The target is a putative phosphohistidine phosphatase, SixA, from Desulfovibrionaceae.

Target sequence: MLIHLMQHGACLPKEVNPNQPLSPVGREQVEKSARAAAILGLRFQLVAASSKVRSIQTAEIMAGQTGYPVERIVVTDAVKAMAPTAETINFIREYEGLDSILITGHLPSLALLASAILSPGRHVEVRVENGGLMQLGLEPGKSAGTLNWALTPTQLTVLAGS

Starting nanobody, numbered sequentially along the chain: EVQLVESGGGLVQAGGSLRLSCAASGFTIGNYALTWYRQAPGKEREWVAAIDGEGDTEYADSVKGRFTISRDNSKNTVYLQMNSLKPEDTAVYYCNVEFLPSLDYPENYWGQGTQVTVSS

Folding the sequences together gives this model.
């Protein structure tokens, strides 16, 4: 199964809007990242987001550009910032019959999840940025996965202009 | 090597303020949750406040409204601003980061602690 990890786009400070929706800059970056995903030919059989507005908005933009029905986005606490990694893995394994999934998530949970999949038993620092995208592979019954690629927001912007 | 170094503790009168610092090295704090704990003499270690990898904060009820956790990614440092201090805030304060290399055996890193003493 291909697992795509994306940190939500940059958001407004709590002082400006307590719901912290995507900022104009954050929305623009996610639109470029989604354009790049479409150019790469990415398709998802599941798009999951946390209940945070910024996570859902990021999922909606990704879904719209990759042909995923927005009404089918799954909202779950299993991908929130402080989600225990075991709960996130359990959520993913409920869908392991699917070929390709997207999670629009948060930190630290995305970095910890990537580390747990790539390097079980030894922590590795995984850099995750707002609007970046990472593709992991994890097969049914395997304890460790693979890193297929990781693209920064800057690299996705370059791809979106091609 | 992962290290956490607390500083800023001391003796203060009730109603006073202190700012604790937790300087991190060996990892980039911006991706991780950092947590303040405290331990008073004869008590179990108590969770106080946390900041997640995105800047969202949580507080124990006993400190809510008086303490503020924050971070400065450029200095790789987390802060605990403690206002309106009470004698019951007297404790050694610890900074913690948890990595999860195994679901059964989390990897925890702790600082040495910094003493806060609040006199009446």
């Amino acid at each position: 199964m291909l697992i795509h990890l994306m940190q939500h786009g940059a958001c407004l400070p709590k002082e400006v809007n307590p719901n912290q929706p995507l900022s104009p800059v954050g929305r623009e970056q996610v639109e470029k990242s989604a354009r790049a995903a479409a150019i790469l030919g990415l398709r998802f059989q599941l798009v999951a987001a946390s209940s945070k507005v910024r996570s859902i908005q990021t999922a909606e933009i990704m879904a719209g550009q990759t042909g995923y029905p927005v009404e089918r986005i799954v909202v779950t606490d299993a991908v929130k910032a402080m989600a225990p990694t075991a709960e996130t893995i359990n959520f993913i394994r409920e869908y392991e019959g699917l070929d390709s999934i997207l999670i629009t998530g948060h930190l630290p949970s995305l970095a910890l999840l990537a580390s747990a999949i790539l390097s079980p038993g030894r922590h590795v620092e995984v850099r995750v940025e707002n609007g970046g995208l990472m593709q992991l592979g994890l097969e049914p019954g395997k304890s460790a996965g693979t890193l297929n690629w990781a693209l920064t927001p800057t690299q996705l912007t370059v791809l979106a202009g091609s | 090597e992962v290290q956490l170094v607390e500083s800023g503790g001391g003796l203060v009168q009730a109603g006073g303020s202190l700012r604790l610092s937790c300087a991190a090295s060996g990892f980039t704090i911006g991706n991780y949750a950092l947590t303040w704990y405290r331990q008073a003499p004869g008590k179990e270690r108590e969770w106080v406040a946390a900041i997640d990898g995105e800047g969202d904060t949580e507080y124990a009820d006993s400190v809510k409204g008086r303490f503020t956790i924050s971070r400065d990614n450029s200095k790789n440092t987390v802060y605990l601003q403690m206002n309106s201090l009470k004698p019951e805030d007297t404790a050694v304060y610890y900074c913690n980061v948890e990595f999860l290399p195994s679901l059964d055996y989390p990897e925890n890193y702790w600082g040495q602690g910094t003493q806060v003493t609040v006199s009446s």

All structures and outcomes here are computed predictions that have not been checked by experiment.

## Mutant 1: D56Y and F99T

The binder's Asp56, in CDR2, forms a salt bridge with target Lys14, and its Phe99, in CDR3, rests against target His123. In the model, D56Y and F99T together render the binder much less sticky toward the target.

The mutant has no reliable docked position. Losing a charge pair and an aromatic contact could each do harm, but their shares cannot be separated here. The starting design remains the parent sequence.

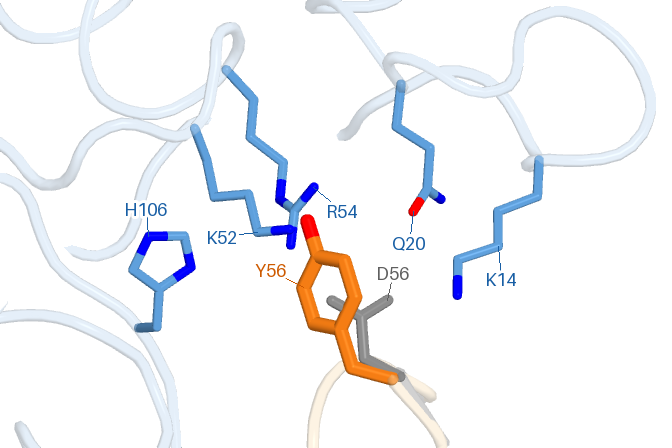
D56Y laid onto the parent's pose near target Lys14, Arg54 and His106, with the old side chain gray, the new one orange and target residues blue. Dashes in these pictures mark polar contacts in a single prediction; the discussion ignores those that don't recur across predictions.

## Mutant 2: F99N

This mutation changes only Phe99, exchanging the ring that lies against target His123 for a small amide. F99N on the target: predicted impairment.

The model cannot place this mutant with confidence. Asparagine is shorter and more polar than phenylalanine and probably cannot cover the histidine as a ring does. The same could apply to the threonine in mutant 1.

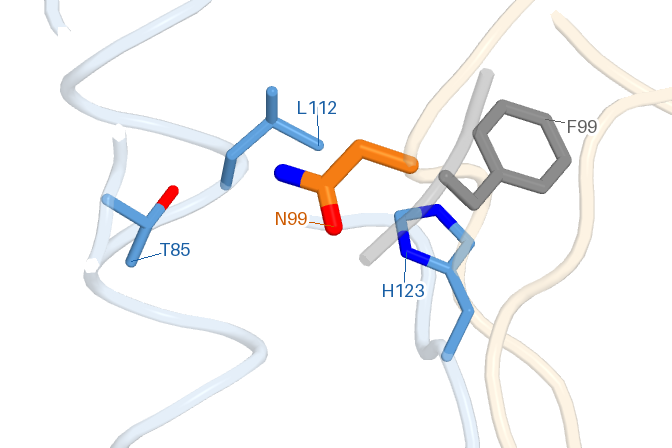
F99N laid onto the parent's pose, with target Thr85, Leu112 and His123.

## Mutant 3: Y32N

Tyr32, in CDR1, contacts target Leu112, His123 and Glu125 and hydrogen-bonds to His123. Introducing Y32N is predicted to lower binding to the target.

No dependable pose emerges. Asparagine can form hydrogen bonds, but it likely lacks the reach and broad surface that let tyrosine span both the leucine and its polar neighbors.

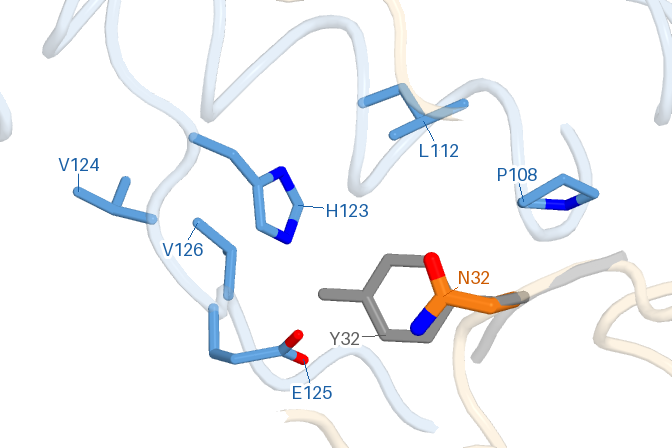
Y32N with target Pro108, Leu112, His123 and Glu125.

## Mutant 4: D52R

Asp52, in CDR2, sits against target Ala81 and Met82, and the mutation makes it long and positively charged. Predicted change in binding for D52R: a large decrease.

The placement of the binder becomes uncertain. Arginine may be too large for the site, and it reverses a charge in an acidic loop that faces target Lys14 and Arg54.

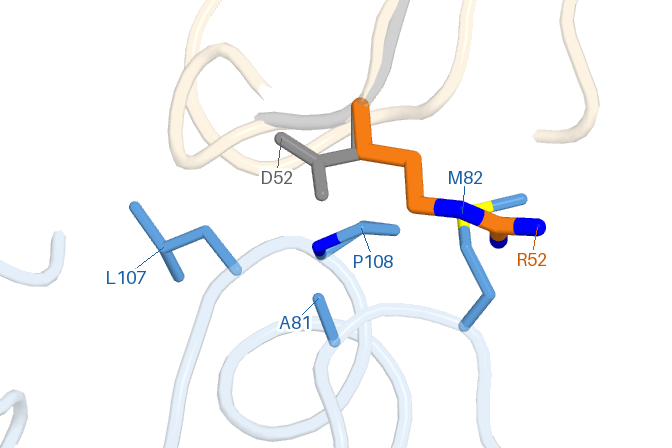
D52R laid onto the parent's pose, with target Ala81, Met82, Leu107 and Pro108.

## Mutant 5: E54Y

The binder's Glu54, in CDR2, hydrogen-bonds to target Gln7, His8 and His106 and to the backbone of Leu107. It also lies against both histidines and that leucine, and forms a salt bridge with the target's Arg54. The computed outcome of E54Y for engagement of the target is a heavy loss.

The mutant finds no convincing pose. A pocket lined with hydrogen-bond donors and a positive charge suits a carboxylate, and a bulky, neutral tyrosine is unlikely to satisfy the same partners.

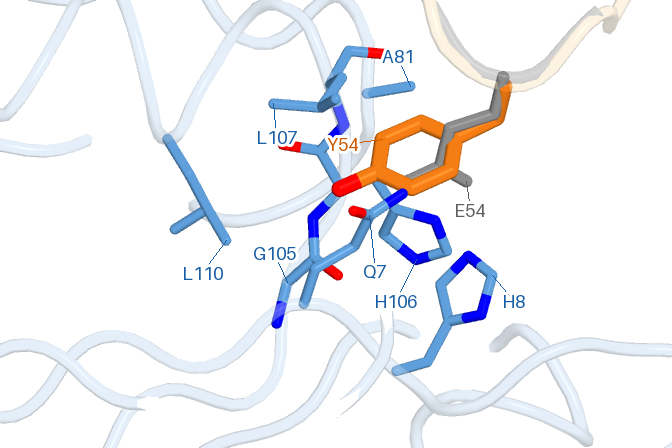
E54Y laid onto the parent's pose, with target Gln7, His8, His106 and Leu107.

## Mutant 6: L100I

Leu100, in CDR3, touches target Thr85, and the mutation swaps it for its isomer. The L100I variant is predicted to bind more strongly.

Ile100 touches the same threonine, so the contacts do not explain the gain. Branching closer to the backbone may steady the loop or fit the target's helix more snugly. L100I is carried into the parent sequence.

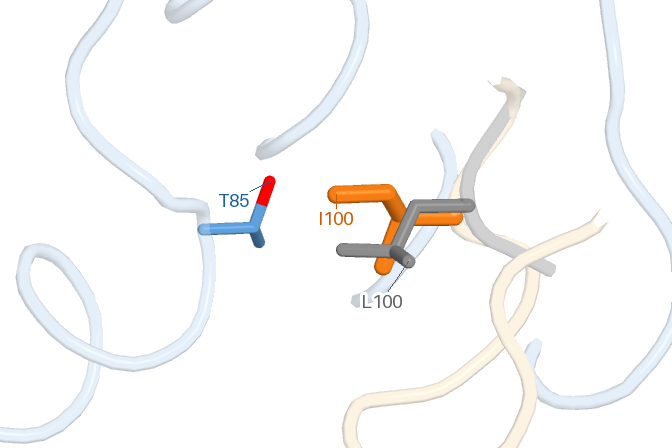
L100I beside target Thr85.

## Mutant 7: N31I

Asn31, in CDR1, lies against target Leu107, and in the starting design it also hydrogen-bonds to the backbone of target Val126. As modelled, N31I renders the binder far stickier toward the target.

Ile31 rests against target Glu125 instead. Its side chain cannot form hydrogen bonds, so the benefit plausibly comes from a close nonpolar fit along the carbon portion of the glutamate. The parent sequence now carries N31I and L100I.

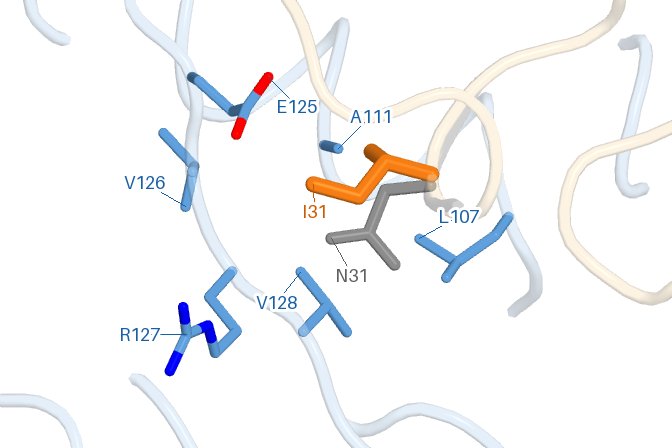
N31I with target Leu107, Ala111, Glu125 and Val126.

## Mutant 8: D56V

In the current parent sequence, the binder's Asp56 forms its salt bridge with the target's Arg54. D56V on the target: severe impairment expected.

The model no longer settles on a pose. Valine is close to aspartate in size but has no charge, which suggests that pairing with the target's basic patch is what matters. The tyrosine in mutant 1 removes that charge too.

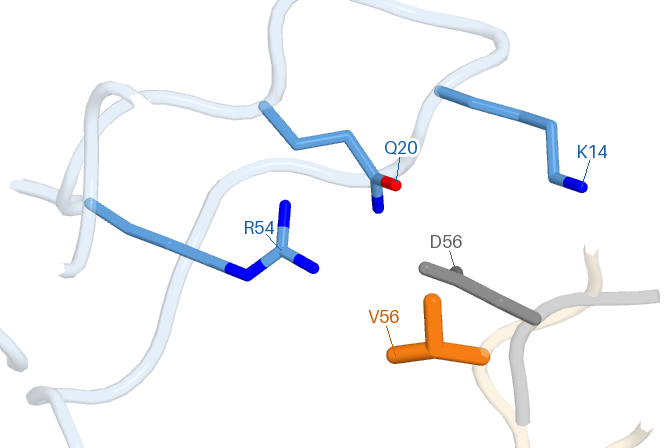
D56V with target Lys14, Gln20 and Arg54.

## Mutant 9: I31V

Ile31 lies along target Glu125, and this mutation shortens it by one carbon. Introducing I31V is expected to lower binding to the target sharply.

The mutant cannot be docked reliably, a large effect for so small a change. Since isoleucine outperforms both asparagine and valine, the site seems to need nonpolar character and sufficient reach together.

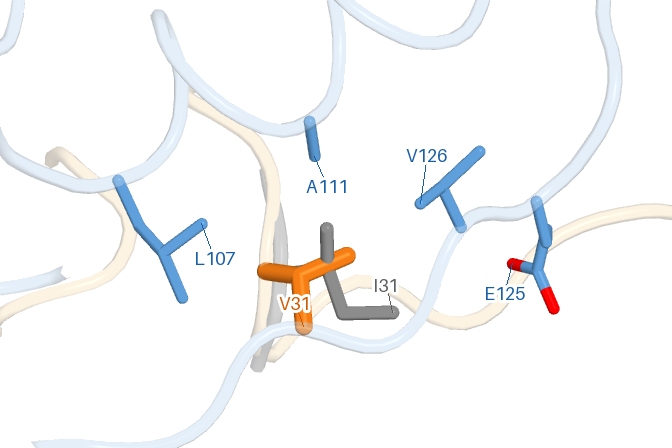
I31V with target Leu107, Ala111, Glu125 and Val126.

## Mutant 10: D52N

Asp52 now contacts target Met82, and asparagine keeps its shape while removing its charge. Modelled change in binding for D52N: a large decrease.

Again there is no trustworthy pose. Bulk cannot account for this result, so the carboxylate itself appears to matter, perhaps by shaping CDR2 or complementing the target's nearby positive charge. The contact with methionine does not explain it.

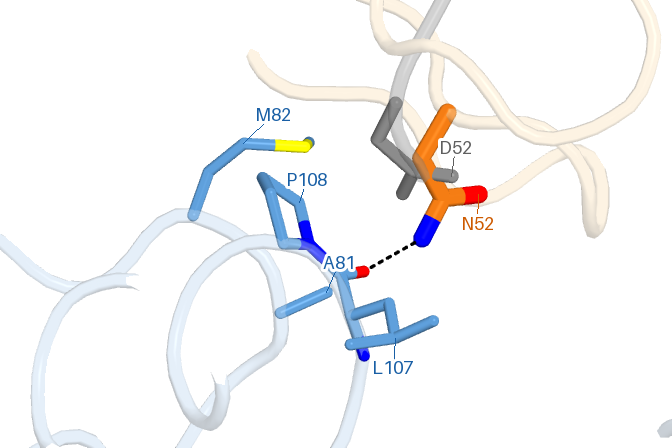
D52N with target Ala81, Met82, Leu107 and Pro108.

## Mutant 11: G53M and P101V

Gly53, in CDR2, makes a backbone-to-backbone hydrogen bond with target Leu107. Pro101, in CDR3, makes one with target Gly121 and nestles against Gly121 and Arg122. The predicted outcome of G53M and P101V for engagement of the target is a major loss.

The binding position is left unresolved. Methionine may crowd a close backbone approach, and valine may loosen a turn that proline holds in shape. Either mutation or both could be responsible.

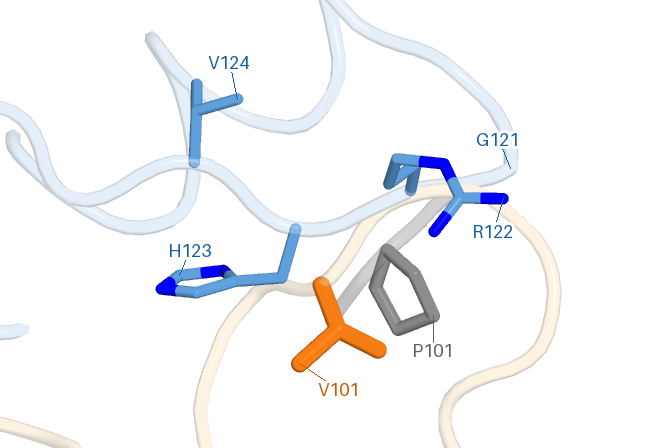
P101V laid onto the parent's pose, with target Gly121, Arg122, His123 and Val124.

## Mutant 12: Y32H

Tyr32 still spans target Leu112, His123 and Glu125, with a hydrogen bond to His123, and this mutation gives it a smaller aromatic ring. The Y32H variant is predicted to bind much less strongly.

No firm pose is found. Taken with Y32N, this suggests that neither polarity nor aromaticity is enough, and that the site needs the length of tyrosine's ring and hydroxyl.

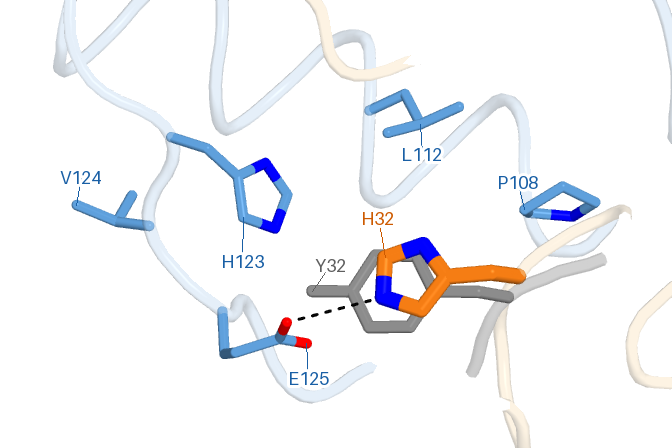
Y32H with target Pro108, Leu112, His123 and Glu125.

## Mutant 13: F27L

Phe27, in CDR1, only grazes target Glu125. In the prediction, F27L renders the binder less sticky toward the target.

Leu27 is just as peripheral, but other contacts move. The binder's Tyr32 gains a hydrogen bond to target Glu125, while its Pro101 loses both its backbone hydrogen bond and its packing with target Gly121. Phe27 may support the loops from within, so that a smaller residue shifts how the binder sits.

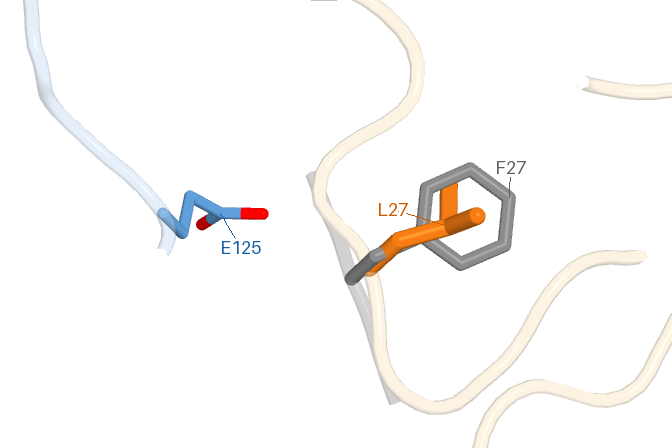
F27L beside target Glu125.

## Mutant 14: G53F and I100R

Gly53 is hydrogen-bonded through its backbone to target Leu107, and Ile100 now touches target Leu112 as well as Thr85. G53F and I100R on the target: severe impairment predicted.

The model gives no credible placement. A ring at position 53 could obstruct the backbone contact, and arginine brings charge to a partly nonpolar patch. Both mutants that enlarge Gly53 fare badly, but each carries a second mutation, so the glycine's role remains unproven.

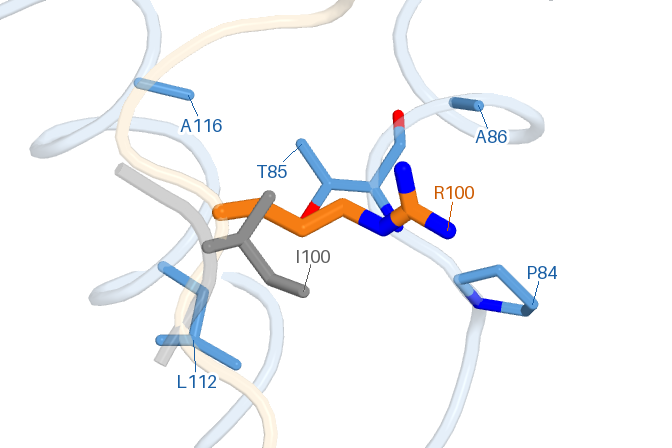
I100R with target Thr85, Ala86, Leu112 and Ala116.

## Mutant 15: L103H

Leu103, in CDR3, rests on Ile89 in a helix of the target. Introducing L103H is predicted to lower binding to the target considerably.

The pose becomes unreliable. Leucine against isoleucine is a natural hydrophobic pairing, and a flat, polar imidazole is probably a poor substitute.

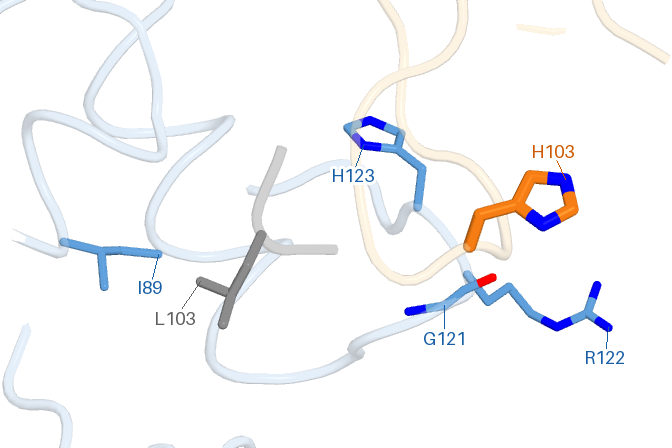
L103H laid onto the parent's pose, with target Ile89, Gly121, Arg122 and His123.

## Mutant 16: D52L

This mutation makes Asp52, which lies against target Met82, hydrophobic. Computed change in binding for D52L: a decrease.

Leu52 keeps the methionine contact, and the binder's Tyr32 gains a hydrogen bond to target Glu125. However, the neighboring Gly53 loses its backbone bond to target Leu107. Leucine costs less than arginine or asparagine, perhaps because it suits methionine, but all three fall short, consistent with aspartate helping to hold CDR2 in position.

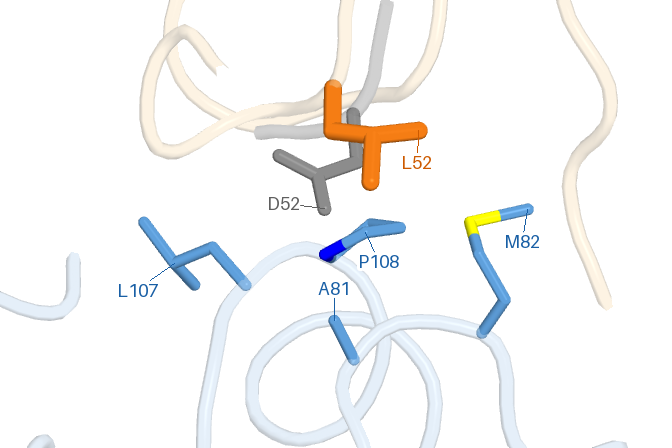
D52L with target Ala81, Met82, Leu107 and Pro108.

## Mutant 17: I100V and S102D

Ile100 contacts target Thr85 and Leu112, while Ser102, also in CDR3, only brushes target Gly121. The modelled outcome of I100V and S102D for engagement of the target is an improvement.

Val100 keeps the contact with Thr85 but not Leu112, and Asp102 has no consistent partner on the target. The binder's Tyr32 gains a hydrogen bond to target Glu125, though that bond also appears with F27L and D52L and so does not guarantee a gain. The contacts offer no clear explanation, and neither mutation can be credited alone. Both enter the parent sequence.

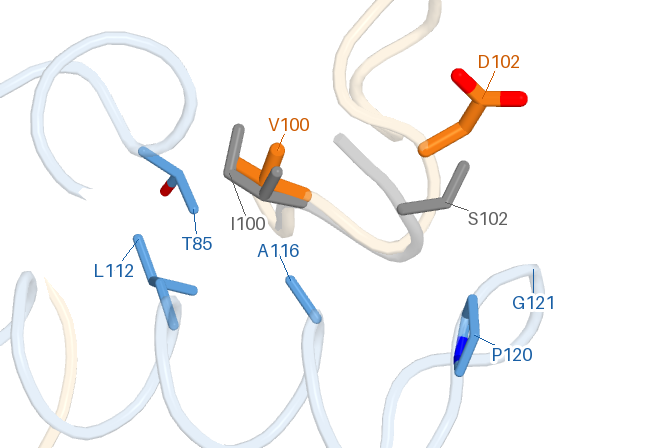
I100V and S102D with target Thr85, Leu112, Pro120 and Gly121.

## The resulting design

Mutant 17 is the best design overall, differing from the start by N31I, L100V and S102D. Its interface is modelled with confidence, and it is predicted to bind far better than the starting nanobody.

Final sequence: EVQLVESGGGLVQAGGSLRLSCAASGFTIGIYALTWYRQAPGKEREWVAAIDGEGDTEYADSVKGRFTISRDNSKNTVYLQMNSLKPEDTAVYYCNVEFVPDLDYPENYWGQGTQVTVSS

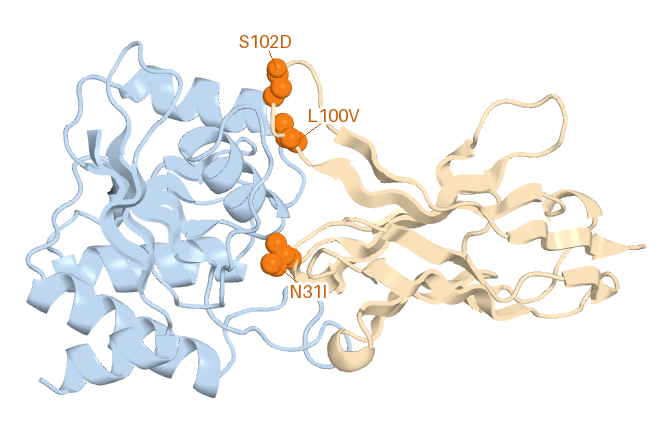
The whole final complex, with the target pale blue, the binder pale orange and the side chains that differ from the start as orange spheres.

## What the predictions favor

In CDR2, the predictions favor an acidic loop. The binder's Glu54 fills the polar pocket of target Gln7, His8, His106 and Arg54, and its Asp56 pairs with target Lys14 and Arg54. Aspartate is preferred at position 52, even over asparagine. Glycine is the cautious choice at 53, where the backbone meets target Leu107.

In CDR1, they favor isoleucine at 31 against target Glu125, tyrosine at 32 across target Leu112, His123 and Glu125, and a supporting phenylalanine at 27. The binder's Thr28 also hydrogen-bonds to target Glu125, and its Ala33 touches target Met82 and Pro108, though neither is tested by mutation.

In CDR3, they favor mostly nonpolar contacts: Phe99 on target His123, a β-branched residue at 100 on target Thr85, and Leu103 on target Thr85, Ala86 and Ile89. Pro101 lies along target Gly121 to His123 and is best retained, although it is never changed alone. Aspartate at 102 has support only in combination with Val100.

The changes to avoid are removing negative charge from CDR2, shrinking the side chains at 27, 31 or 32, and placing polar residues at 99 or 103. Adding bulk at 53 or positive charge at 100 is also suspect, on the weaker evidence of double mutants.